# Shaping a minibinder for a Paenibacillus (2Fe-2S)-binding protein

The target is a (2Fe-2S)-binding protein from Paenibacillus, or possibly one domain of it.

Target sequence: MKEYFVAKETEVSEGGVVTVQAGKRVITVFKINDEFYAMNNTCPHKGASLCEGKIDKERKIVRCPWHLWDWSVETGELEAYTKKRLPVYTVKVIDGDILLYTK

Its binding site consists mostly of loops, with some strand residues. The basic side chains of K24, R25, K46, K84 and R85 offer partners for acids, while P44 and P87 offer nonpolar surface.

The binder has 94 residues and initially meets this site with helices 2 and 3.

Starting design: QNKLNEIIDVLKEFKKPTEDNKLEIKNDIMVILDEIVDNDDEYDDAVDHFMDVLYYKPSKSESKHIKGIDFLEDKFGDEFKEVKEYIEKDFLPQ

Folding the sequences together gives this model.
């Protein structure tokens, strides 16, 4: 299964967050500047939920709520150390539906 | 190049399996396997079996370790050989 329904576009406000179960993965989807970004929800440092992190829309990062590590929502890279990254996923809006694709 | 061997580089960075590094190792395995395994069910299974192999505890998880090795050998064939040798000789406690 490669396509997962996330939510209706109208149900998600700017800066909003939705999580979706994709197989065993929990994926968090962020709305930033009218675009959607998706990444693995688990911060690999100590297991914090990135859906509870703070968004910086100008830098396009989510800050882990426990130890304040900044992750790019576009690339999954840790801002201060780009050799470390999280899985990221493609999101599309089709006919008002937010759809997530795993590869 | 054998993409699966990048797991050896991850394991060298962490040196041994600890409860503190489990999530970071799992994440790095997930990133590597996402580029190799296309099917979501096979992906989930591969991640789980790698973790069973890497966090083997002789008295409690020997069956999971053996099943994990068998699964990974069946799925990846010869590409898993060097990864298996590193895990068993250098990463896991003797």

Each variant is made from the running best and compared with it. All structures and binding outcomes here are computed predictions, and none has been measured.

## 1. D34V

In the starting design, D34 on binder helix 2 forms a salt bridge with target R25. With the replacement D34V, the design is expected to be a much weaker binder. No reliable binding arrangement emerges. Valine cannot pair with arginine, so the starting interface may depend on that charge pair.

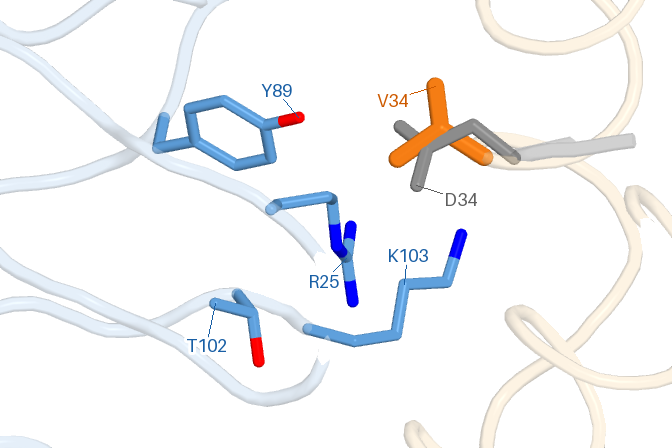
D34V near target R25, Y89, T102 and K103, with the old side chain gray, the new one orange and target residues blue. Throughout, dashed lines are the polar contacts of just the one model drawn; a bond that most other predictions lack is treated as absent in the text.

## 2. L23F

L23F enlarges a helix 2 side chain that rests against target P44 and K46. A stronger binder is expected, and this variant becomes the running best.

The phenylalanine keeps both partners and also reaches target T42 and G47, probably because its broad ring covers more of the loop. Elsewhere, binder D20 gains a backbone hydrogen bond to target K46, and binder D44 and D45 form salt bridges with target R25 and K24, respectively. Binder D34 gives up its bridge to R25.

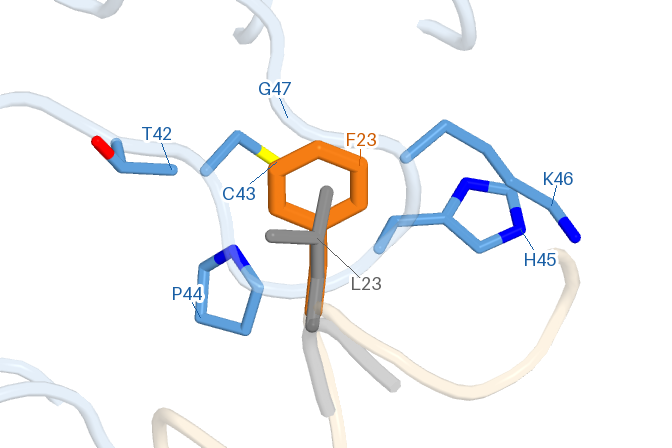
L23F beside the target loop from T42 to G47.

## 3. K22Y

Binder K22, also on helix 2, has no consistent contact with the target. K22Y is expected to bind about as well as the running best and is not kept. The tyrosine finds no steady partner either, which likely explains why its chemistry matters so little.

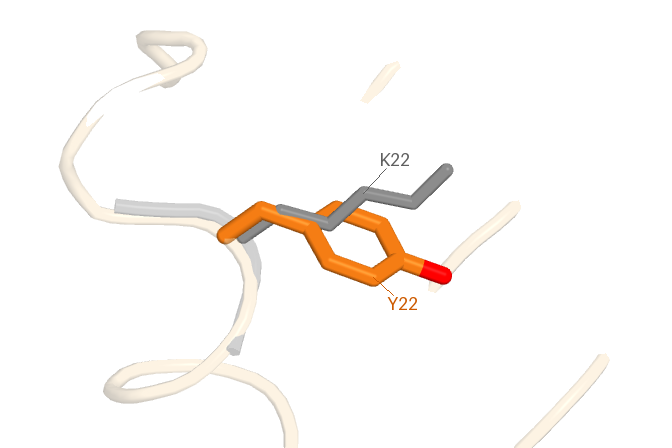
K22Y, with no target residue near enough to be drawn.

## 4. N27Y

N27Y replaces a helix 2 asparagine that lies against target P44 and L86 and hydrogen bonds to the backbone of R85. The variant is expected to be a far weaker binder. Its placement on the target becomes uncertain. A tyrosine ring is plausibly too large for this space and cannot reproduce the short amide's hydrogen bond.

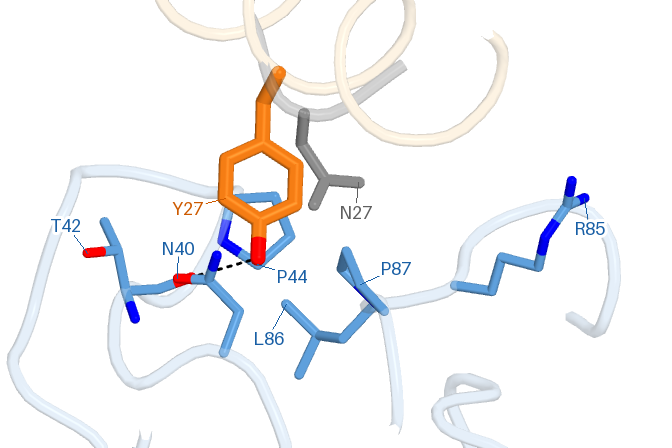
N27Y among target N40, P44, R85, L86 and P87.

## 5. D20S, N27F and D44E

D20S changes the binder residue with a backbone hydrogen bond to target K46, and N27F removes the amide bonded to target R85. D44E lengthens a helix 3 acid that bonds to the backbone of target K24 and pairs with R25.

Together they are expected to give a much weaker binder. The model yields no dependable complex. Another ring at position 27 is a reasonable suspect, but the effects cannot be separated.

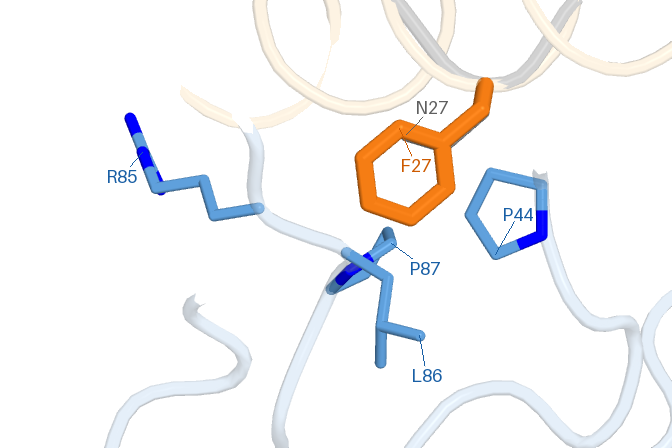
N27F, with the variant laid onto the earlier design's pose, near target P44, R85, L86 and P87.

## 6. D45E

On helix 3, binder D45 pairs with target K24, and D45E extends it by one carbon. Predicted binding is essentially unchanged, so the running best stays. The glutamate has no steady target contact, binder V31 loses touch with target L86, and binder D20 gains a salt bridge to target K46. The bridge from position 45 seems dispensable.

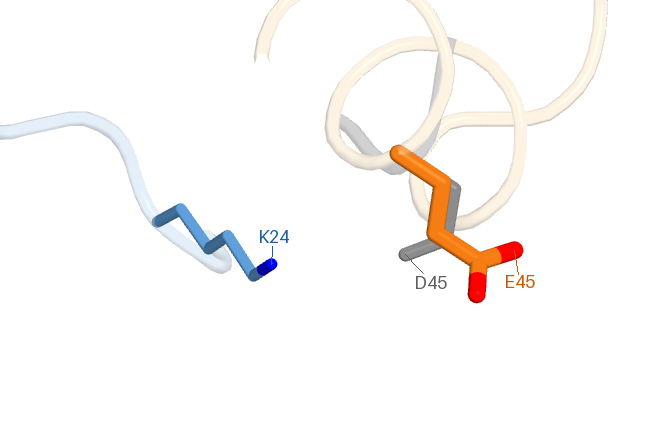
D45E beside target K24.

## 7. M30L

M30L puts a branched side chain in place of the helix 2 methionine lying against target R25 and P87. This variant is expected to be a weaker binder. Leucine only grazes target N40 and P87, and binder D40 loses its hydrogen bond to target Y4. Leucine probably lacks methionine's reach and has no polar group to compensate.

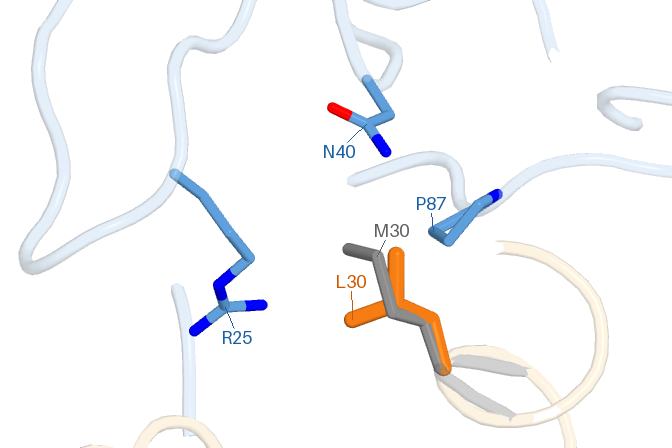
M30L near target R25, N40 and P87.

## 8. F23R

Binder F23 covers target T42, P44, K46 and G47. Exchanging its ring for a positive side chain, F23R, is expected to make a weaker binder.

Arginine retains these partners except T42. Binder D20 and E24 lose their backbone hydrogen bonds to target K46 and P44, although binder D34 regains its bridge to target R25. A flexible cation next to K46 may seat this loop less well than a flat, nonpolar ring.

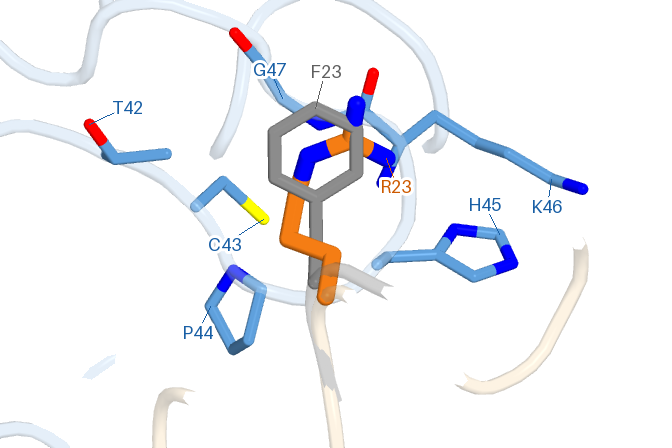
F23R beside target T42, P44, K46 and G47.

## 9. N27L, D45E and D48E

N27L puts a nonpolar side chain of similar size where the binder's amide bonds to the backbone of target R85. D45E and D48E lengthen acids that pair with target K24.

The expectation is a far weaker binder, and no trustworthy pose is found. Since D45E alone makes little difference, suspicion falls on the lost amide, though D48E or the combination may contribute.

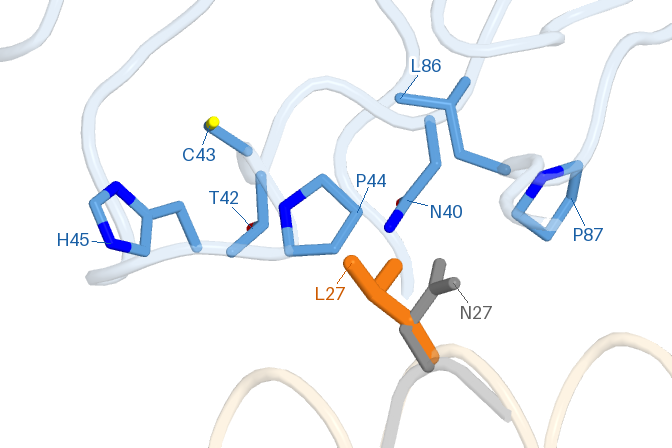
N27L, with the variant laid onto the earlier design's pose, near target N40, P44, L86 and P87.

## 10. E24M

Binder E24 on helix 2 forms a salt bridge with target K84 and a backbone-to-backbone hydrogen bond with P44. With E24M, the design is expected to be a stronger binder, and the replacement joins L23F in the running best.

Methionine preserves the backbone bond and nestles against target P44, W69 and K84. Binder E13 on helix 1 takes over the bridge to K84, while binder D20 gains one to target K46. The likely benefit is added nonpolar packing, with K84 still paired to an acid.

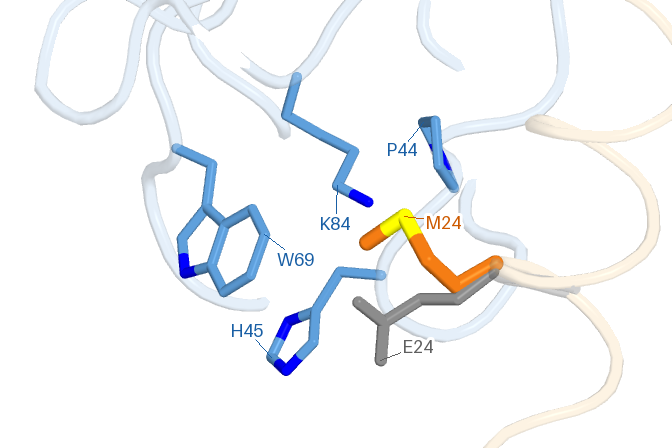
E24M among target P44, H45, W69 and K84.

## 11. M24F

M24F introduces a ring where binder M24 meets target P44, W69 and K84. A much weaker binder is expected.

Phenylalanine keeps the backbone bond and the packing with P44 and W69, but touches target H45 instead of K84. Binder D20 loses its backbone bond to target K46, and binder V31 parts from target R85 and L86. The rigid ring may shift helix 2 where methionine can bend to fit.

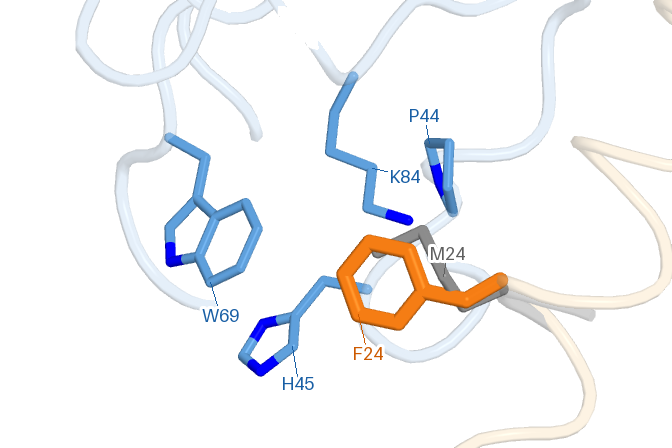
M24F among target P44, H45, W69 and K84.

## 12. N27R

Binder N27 sits between target P44 and L86, bonded to the backbone of R85. N27R is expected to produce a far weaker binder. The complex can no longer be modelled with confidence. Arginine can donate hydrogen bonds, but it is probably too long here, and it brings positive charge to a basic surface.

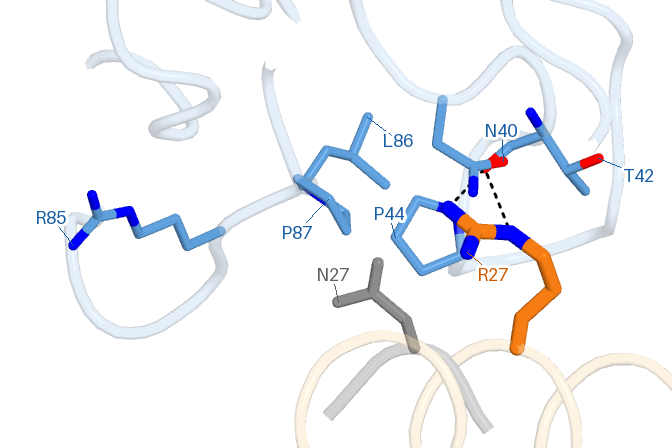
N27R among target N40, P44, R85, L86 and P87.

## 13. E13Y, M24S and D28G

E13Y and D28G remove the binder acids paired with target K84, while M24S shortens the side chain touching target P44, W69 and K84. This combination is expected to be a much weaker binder. It has no convincing docked position. Stripping K84 of its partners could explain this, as could glycine loosening helix 2, but no single replacement can be blamed.

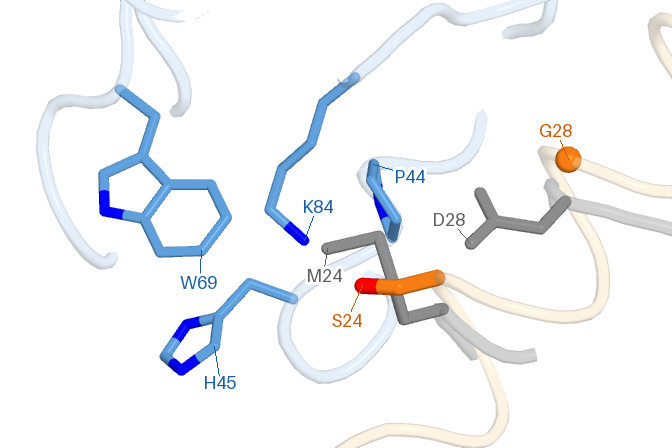
M24S and D28G near target P44, H45, W69 and K84.

## 14. M30E, D34V and V37I

M30E puts an acid where the binder's methionine contacts target R25 and P87. D34V on helix 2 and V37I in the following loop change residues that only brush target K103. The variant is expected to be a stronger binder, and all three replacements enter the running best.

Binder E30 hydrogen bonds to target N40, and binder V34 makes a backbone hydrogen bond to target K103, which I37 still only skims. Binder D38 gains a salt bridge to K103, and binder D40 settles against target T102. Binder D44 and D45 lose their bridges to target R25 and K24.

The new polar contacts may outweigh these losses, but credit belongs to the set. D34V fares differently than in variant 1, perhaps because D34 no longer pairs with target R25, or because its companions compensate.

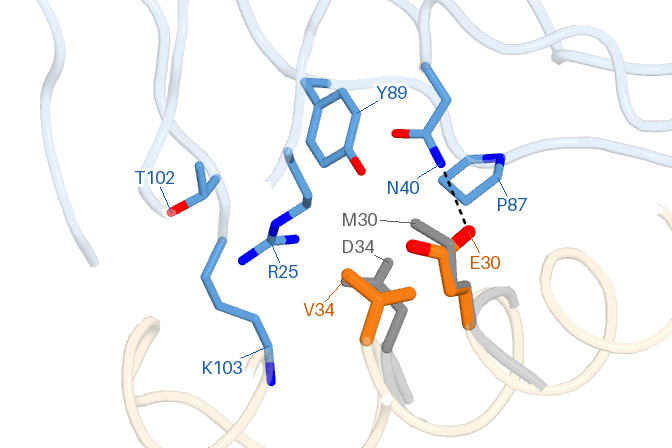
M30E and D34V near target R25, N40, P87, T102 and K103.

## 15. D44G

D44G deletes a helix 3 side chain that leans on target K24 and hydrogen bonds to its backbone. The result is expected to be a weaker binder. Glycine scarcely reaches K24, although binder D45 recovers its bridge to that lysine. The lost hydrogen bond and a more flexible helix are both plausible costs.

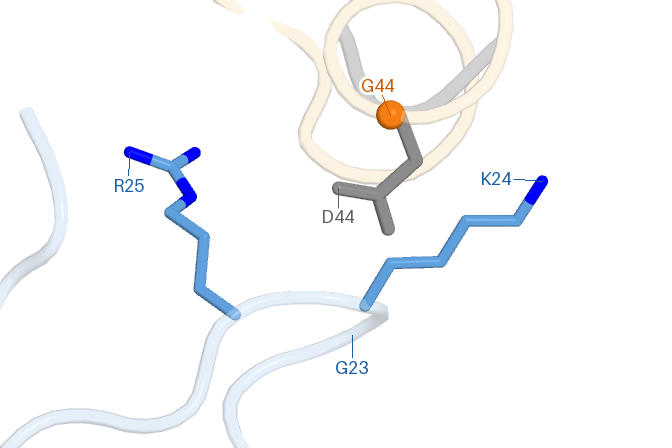
D44G beside target G23, K24 and R25.

## 16. D20L

Binder D20 holds target K46 through a backbone hydrogen bond and a salt bridge. After D20L, a far weaker binder is expected. The prediction settles on no reliable arrangement. Leucine cannot pair with the lysine, suggesting that the acid helps anchor this end of helix 2.

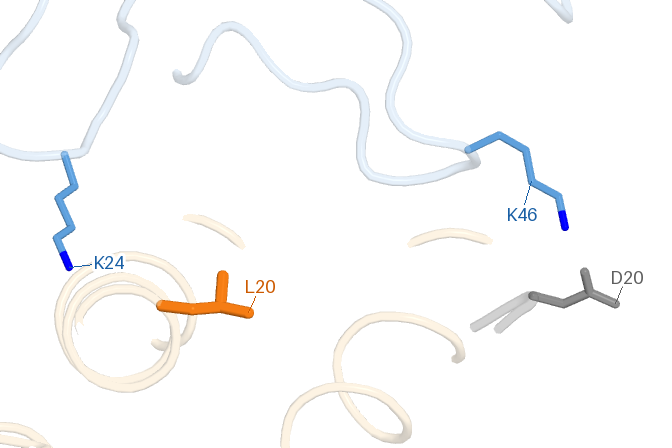
D20L, with the variant laid onto the earlier design's pose, near target K24 and K46.

## 17. V34E

V34E returns an acid to the binder position that makes a backbone hydrogen bond to target K103. This design is expected to be a weaker binder.

Glutamate lies against target P87 instead, and binder V31 loses contact with target L86. Target R25 gains a bridge from binder D44 rather than from the new acid. The longer side chain may disturb the local fit without putting its charge to use.

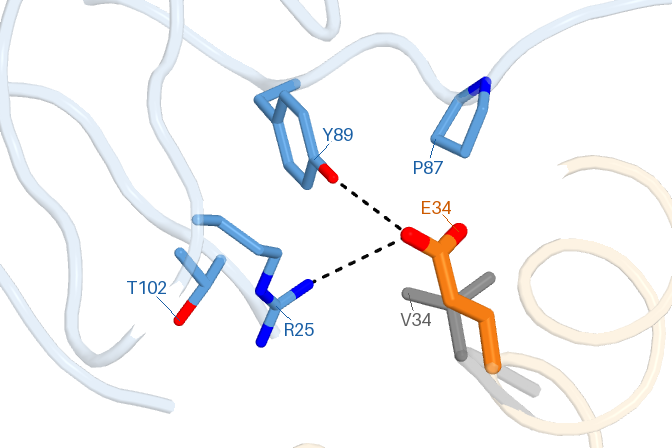
V34E near target R25, P87, Y89 and T102.

## 18. M24Q, D40Q and Y43N

M24Q makes the binder side chain against target P44, W69 and K84 polar. D40Q neutralizes a helix 3 acid that pairs with target R25, touches K2 and hydrogen bonds to Y4 and T102. Y43N removes a ring resting on target R25.

A much weaker binder is expected, with no well-defined position on the target. Separate parts of the interface change at once, so the share of each is unknown.

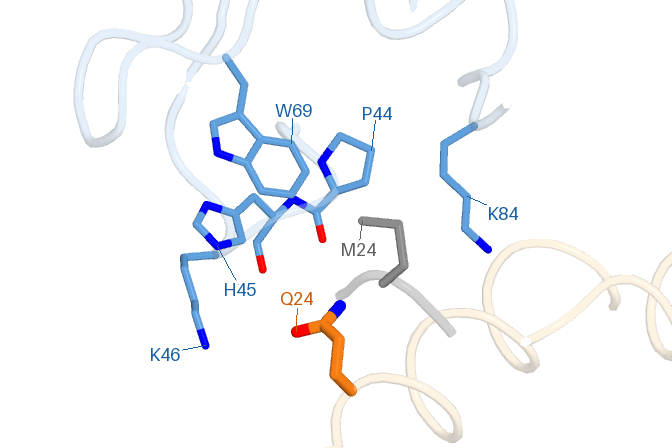
M24Q, with the variant laid onto the earlier design's pose, near target P44, H45, K46, W69 and K84.

## What this target wants from a binder

The overall best is variant 14, carrying L23F, E24M, M30E, D34V and V37I. It is expected to be a much stronger binder than the starting design, and its interface is predicted with confidence.

Final design: QNKLNEIIDVLKEFKKPTEDNKFMIKNDIEVILVEIIDNDDEYDDAVDHFMDVLYYKPSKSESKHIKGIDFLEDKFGDEFKEVKEYIEKDFLPQ

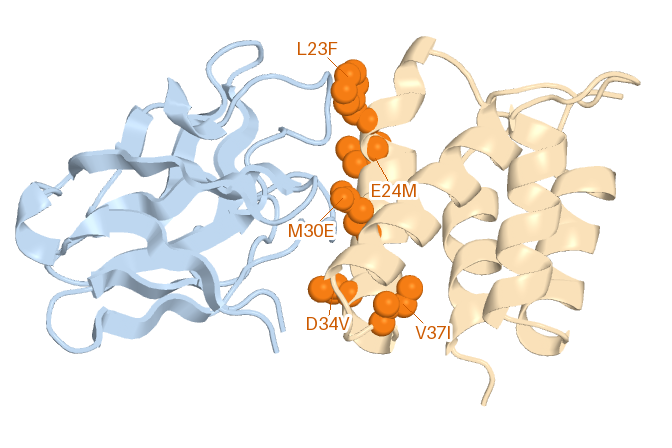
The final complex, with the target pale blue, the binder pale orange and side chains that differ from the start as orange spheres.

The predictions favor a helix 2 that fits closely against the target's P44 loop. Binder position 23 does best with phenylalanine, and position 24 with a flexible, nonpolar methionine reaching target W69. Position 27 favors asparagine, whose small amide bonds to the backbone of target R85. Binder V31 adds packing on target R85 through P87, while E30, V34 and I37 are supported as a group.

Around this core, the models favor binder acids facing the target's basic residues: D20 with K46, E13 and D28 with K84, D38 with K103, D40 with R25, and D44 and D48 with K24. Binder Y43 also lies against target R25. Of these, only D20 and D44 are tested alone, and replacing either lowers predicted binding. Binder positions 22 and 45 tolerate the single replacements tried.

The predictions argue against bulky side chains at binder position 27, phenylalanine at 24, arginine at 23, leucine at 20 or 30, glutamate at 34 and glycine at 44.